# Reshaping a nanobody's interface with a HicA family toxin

The surface this nanobody covers is made of one side of a helix, neighboring strands and the loops beside them. It offers two acidic side chains next to a patch of tyrosine and leucine, and it belongs to a type II toxin-antitoxin system HicA family toxin from Desulfosarcina.

Target sequence: MLSTKWFSPTVKPVRRCRSETLSSSNCPLRSSMSVKRRDLVRYMEQHDFYLLREGANHAIYTNGTKIIPVKRHRQFDRITANELCKQAGIKPKF

Starting nanobody: QVQLVESGGGLVQAGGSLRLSCAASGYTDSISGMGWYRQAPGKERELVAGISIRNGNTYYADSVKGRFTISRDNAKNTVYLQMNSLKPEDTAVYYCAAYDRSYSRWAYWGQGTQVTVSS

The predicted pose of the binder on its target:
């Protein structure tokens, strides 16, 4: 007998990317236009933000009225970067 | 080279006032802010007040709001810190600093000026 397999291999979650007849527009959106941290910080600096202090997990920026923590990731997805811009009161452009 | 020179420190009684000046030379277009840090003995340096070069927006630490005013003389590349209602806990070395967007940090520092507030 009769080795019955006890587990399926753990499969990395597959996004709902469909491999139908034509390319799916949803797959390209999920694939990764990312925003480099330095570009996000430079955009904030163009809008008068500067470093208030460094923390272990994030750097804190201010323009005098807003205080914005920016995580120390080397890059951010576009949605996260644009949400930071909204929190900072500047036009999302990523 | 950017150089920052502070003046105006000294000894003052509690409740008194002082005005610090910071003269900047060698200014570059990448400098976007100026500010005043202070460091008391045994404590970390803290940003007390900042001013944006382009639009004049100001930042104040909570401990000094309503007592300190940062201002800038556009014609002379000079930044001032008016310190009113001084308290003994304001005793520190005060440093002028300039923020450089090219390095994304406070890249230029003066030598510091001592402010001592006696009770």

Residues are numbered sequentially along each chain, not by an antibody scheme. All structures and binding effects described here are computed rather than measured.

At the start, the binder's CDR3 meets the target's helix residue Glu45 through Tyr99, Arg101 and Ser104. In CDR2, Ser52, Arg54 and Asn55 gather around target Asp48. Binder Leu47, Tyr59, Tyr99 and Trp106 cover the target strand from Tyr50 to Leu52.

Each design is built on and compared with the incumbent, the best design so far. Its substitutions carry forward only if it becomes the new incumbent.

## CDR3 at the target's helix

The first design makes S104D, replacing a serine that hydrogen-bonds to target Glu45. When it is introduced, the predicted complex is far weaker, and no reliable binding geometry emerges. Aspartate probably fits poorly because it is larger and puts a negative charge where Glu45 had a hydrogen-bond donor.

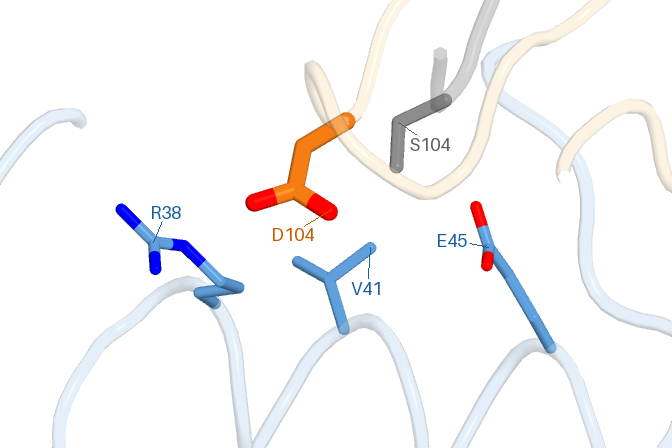
S104D near target Arg38, Val41 and Glu45, with the old side chain gray, the new one orange and target residues blue. Dashes in these pictures mark polar contacts in a single prediction; only those that persist from model to model count as bonds in the text.

Next come Y99F and S104L. Both original residues hydrogen-bond to target Glu45, and Tyr99 also rests against target Tyr50 and Leu51. For the binder carrying this pair, modelled association is strongly disfavored relative to the incumbent. Its placement is uncertain. Losing both hydroxyls is a plausible cause, though their effects cannot be separated.

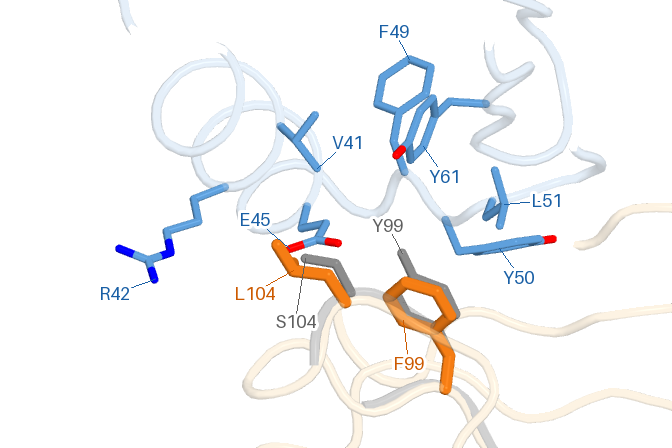
Y99F and S104L, laid onto the earlier pose, near target Glu45, Tyr50 and Leu51.

## CDR2 and CDR3 along the acidic residues and strands

R54K replaces an arginine that forms a salt bridge with target Asp48 and a hydrogen bond to the backbone of target Gln46. Predicted affinity is roughly maintained, and the incumbent stays. The binder shifts, with lysine lying against Asp48, which suggests that arginine's particular bonds are dispensable.

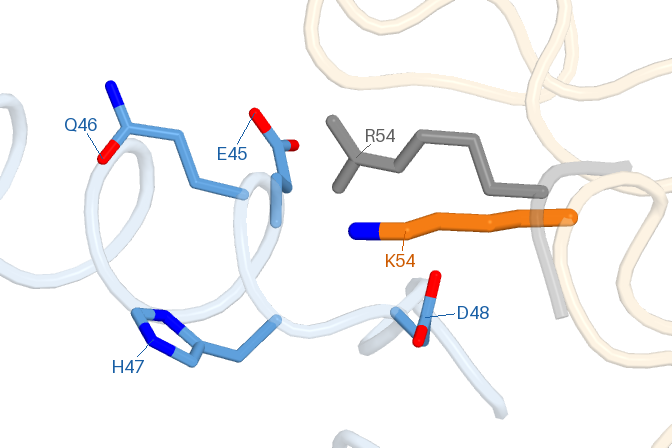
R54K near target Gln46 and Asp48.

Another design pairs R54K with Y99P, removing the tyrosine that spans target Glu45, Tyr50 and Leu51. Per the model, the pair probably lowers affinity sharply. No dependable pose is found. Since R54K alone is tolerated, proline is the likely cause: it lacks both the aromatic ring and the hydroxyl, and it constrains the backbone.

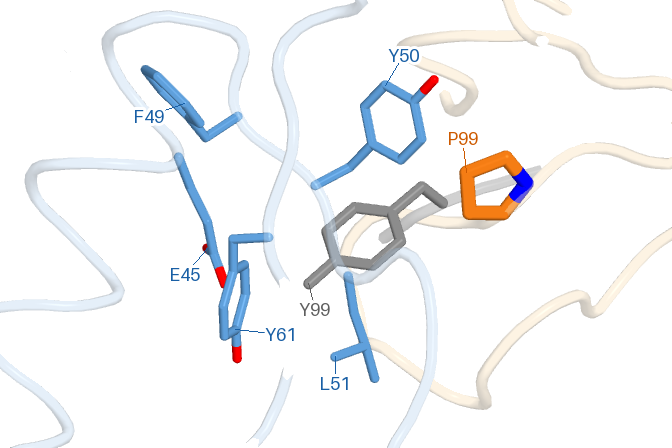
Y99P near target Glu45, Tyr50 and Leu51.

Y59D changes a tyrosine that lies across target Leu52, Thr62 and Gly64. For this variant, binding is expected to deteriorate greatly. The binder cannot be placed with confidence. A short, charged side chain is probably a poor replacement for a broad ring over this uncharged surface.

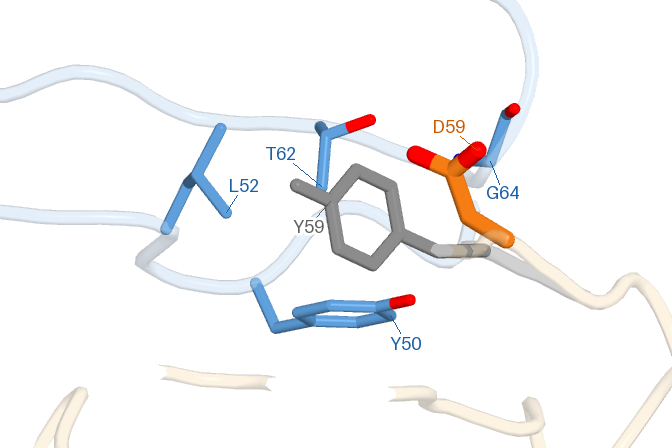
Y59D, laid onto the earlier pose, near target Leu52, Thr62 and Gly64.

S52T adds a methyl group to a serine that hydrogen-bonds to target Asp48. With this substitution, the predicted complex is far tighter, and the design becomes the incumbent. The pose adjusts, and Thr52 trades the hydrogen bond for close contact with target Asp48 and Tyr50. Filling space beside the aromatic ring seems to be worth more than that bond.

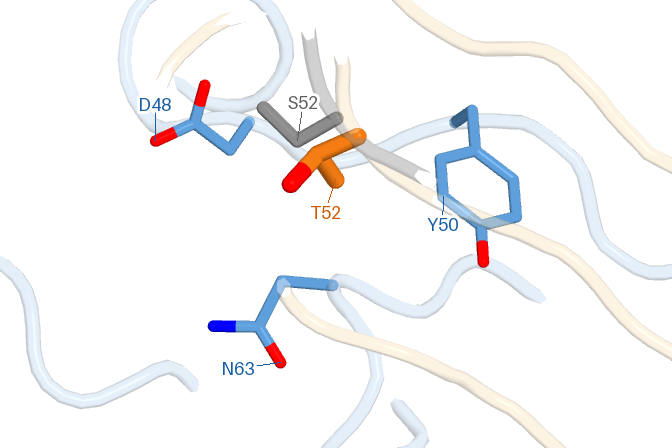
S52T near target Asp48, Tyr50 and Asn63.

T58A and R101K arrive together. Binder Thr58 only grazes target Gly64, while Arg101 leans on target Glu45. For the binder carrying both, computed association is favored over the incumbent, so both are kept. Ala58 and Lys101 touch the same residues as before, so the contacts neither explain the gain nor show which substitution supplies it.

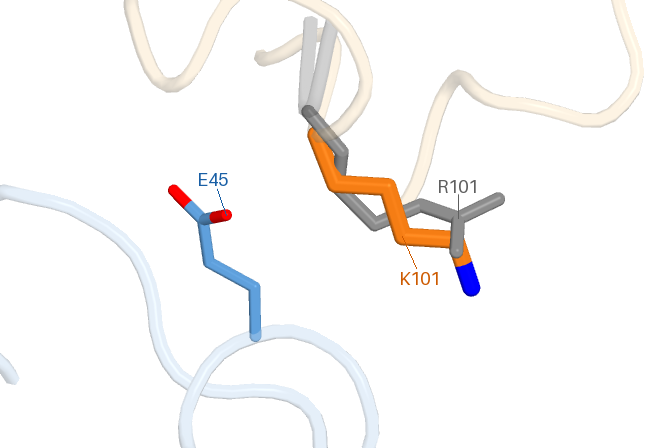
R101K beside target Glu45.

S104T enlarges the serine bonded to target Glu45 while keeping a hydroxyl. Predicted affinity worsens greatly, and the complex has no well-defined arrangement. Because threonine can still donate a hydrogen bond, the likely problem is its branched shape, which may crowd the site or disturb the loop.

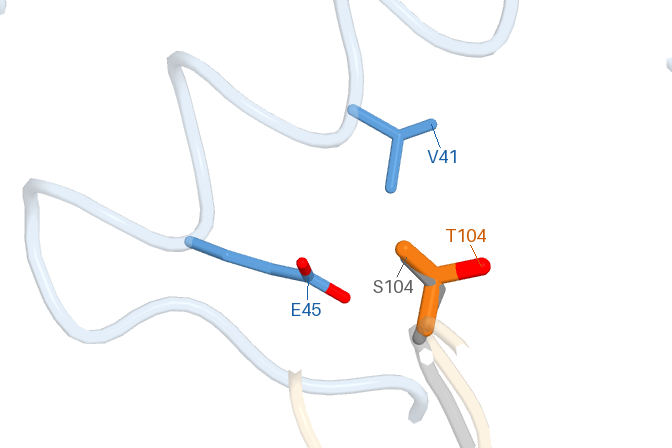
S104T near target Val41 and Glu45.

N55D alters an asparagine that, in the incumbent, only brushes target Asp48. Per the model, it probably lowers affinity. The new carboxylate sits near Asp48, the binder moves, and its Thr52 loses contact with target Tyr50. Repulsion at a marginal position appears able to disrupt packing nearby.

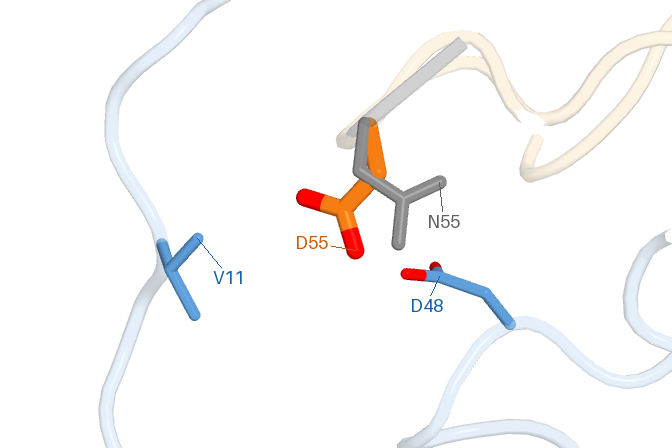
N55D near target Val11 and Asp48, with the old binder laid onto the new pose.

## The binder's aromatic residues and their surroundings

Y59K and K101F replace the tyrosine on target Leu52 and Thr62 and the lysine against target Glu45. For this variant, modelled binding deteriorates severely. In a shifted pose, Lys59 meets target Ile67, and Phe101 meets target Arg42, Glu45 and Gln46. Binder Ser32 also reaches target Asp48 and the backbone of Phe49. These contacts apparently cannot repay the loss of the ring, of the positive charge near Glu45, or of both.

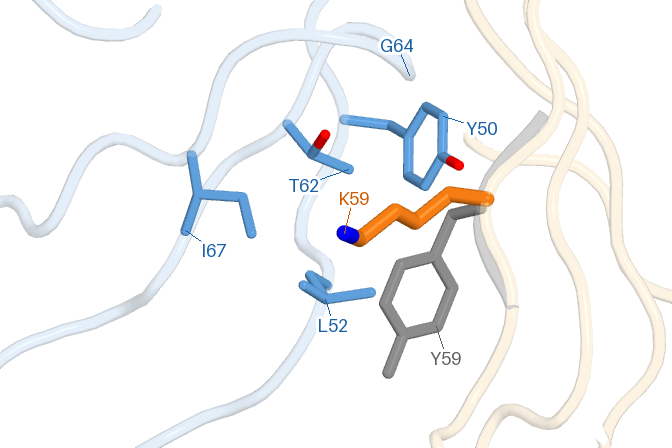
Y59K near target Leu52, Thr62 and Ile67, with the old binder laid onto the new pose.

N55Y and Y59E change the asparagine at the edge of target Asp48 and the same tyrosine over Leu52 and Thr62. When both are introduced, the predicted complex is much weaker. With no trustworthy pose, the cause is uncertain, although losing the ring at position 59 echoes Y59D.

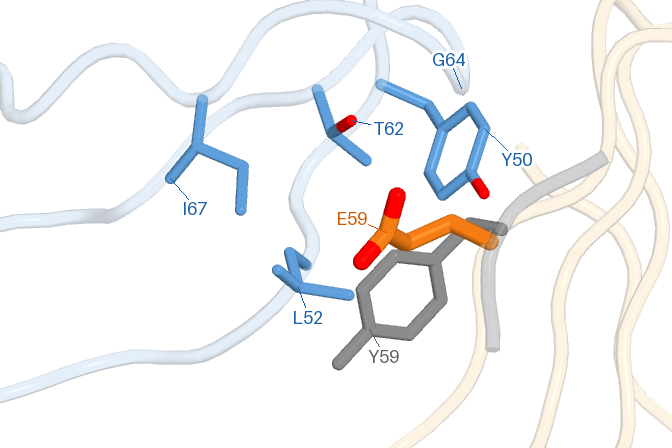
Y59E near target Tyr50, Leu52 and Thr62.

W106M replaces a tryptophan that presses against target Tyr50 and hydrogen-bonds to the backbone of Leu51. Computed association is heavily disfavored relative to the incumbent. Met106 hardly reaches Leu51, and the binder repositions. Its Tyr37, Leu47 and Thr52 find new partners, but Thr52 leaves target Asp48 and Tyr59 leaves target Thr62. The indole probably anchors the pose by combining a flat face with a hydrogen-bond donor, and methionine's side chain offers neither.

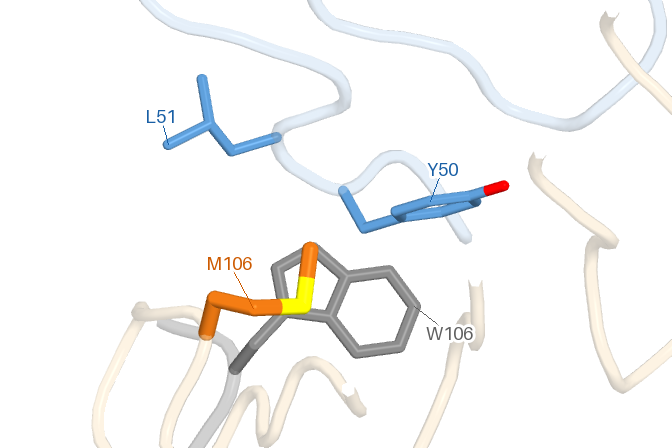
W106M near target Tyr50 and Leu51.

T52H and Y59M replace the threonine against target Asp48 and Tyr50 and the tyrosine on target Leu52 and Thr62. Predicted affinity falls steeply, and no convincing pose appears. Histidine may be too bulky, or methionine may not substitute for a ring; this design cannot distinguish the two.

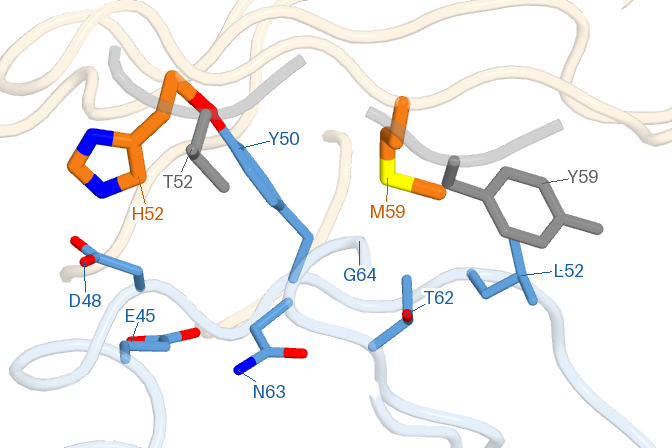
T52H and Y59M near target Asp48, Tyr50, Leu52 and Thr62.

Y59E now comes alone, again removing the ring from target Leu52 and Thr62. Per the model, it probably lowers affinity greatly. Yet Glu59 keeps both contacts and adds target Ile67, while binder Thr52, Asn55 and Asn57 gain contacts along target Asn63 and Gly64. The contacts do not explain the loss, but the cost of partly burying a charge might.

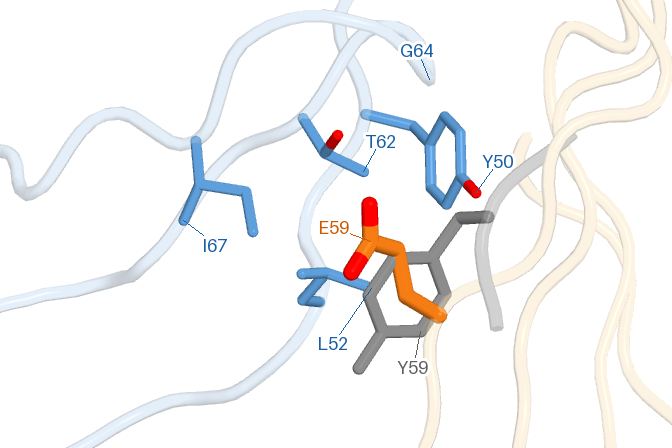
Y59E near target Leu52, Thr62, Gly64 and Ile67.

Y59G and S104N remove the side chain covering target Leu52 and Thr62 and enlarge the serine bonded to target Glu45. For this variant, binding is expected to deteriorate drastically. The binder's position is unresolved. Either substitution could be responsible, as both positions are sensitive when changed alone.

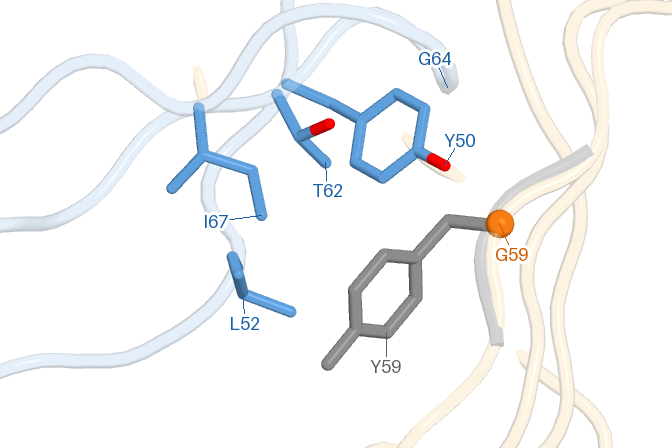
Y59G, laid onto the earlier pose, near target Leu52 and Thr62.

## CDR1

G33A adds a methyl group where the binder makes no consistent target contact. When it is introduced, the predicted complex is tighter, and the design becomes the incumbent. Ala33 nestles against target Tyr50, probably filling a small gap. It may also make the loop less flexible.

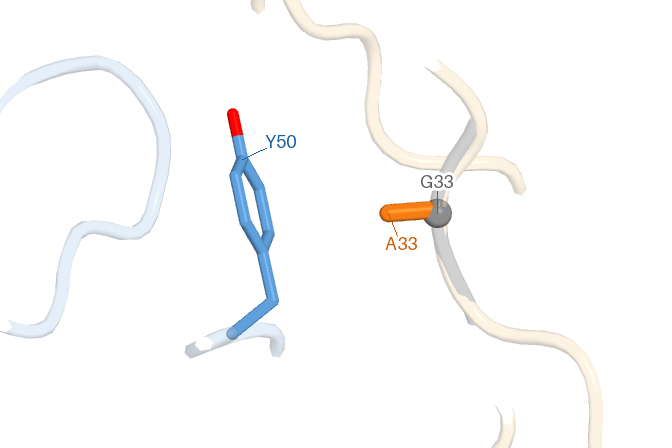
G33A beside target Tyr50.

## The whole interface

The best design overall carries G33A, S52T, T58A and R101K. It is predicted to bind far better than the starting nanobody, and its interface is modelled with confidence.

Final nanobody: QVQLVESGGGLVQAGGSLRLSCAASGYTDSISAMGWYRQAPGKERELVAGITIRNGNAYYADSVKGRFTISRDNAKNTVYLQMNSLKPEDTAVYYCAAYDKSYSRWAYWGQGTQVTVSS

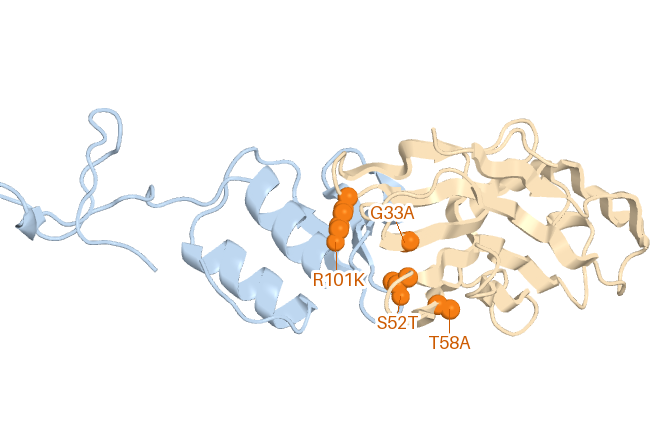
The final complex, with the target pale blue, the binder pale orange and side chains that differ from the start as orange spheres.

The predictions favor a binder that closely surrounds target Tyr50. Small side chains, alanine at binder position 33 and threonine at 52, supplement the rings of Tyr99 and Trp106, and the tryptophan also bonds to the target's backbone. Binder Leu47 and Tyr59 cover target Leu52, and every design lacking Tyr59 fares far worse in the model.

At target Glu45, the predictions favor the hydroxyls of binder Tyr99 and a small, unbranched Ser104. Lys101 lies alongside, though its benefit is seen only together with Ala58. Near target Asp48, either arginine or lysine appears acceptable at binder position 54.

The predictions argue against acidic side chains at binder positions 55, 59 and 104, against extra bulk at 104, and against giving up the interface's aromatic rings, even when the replacement brings new contacts.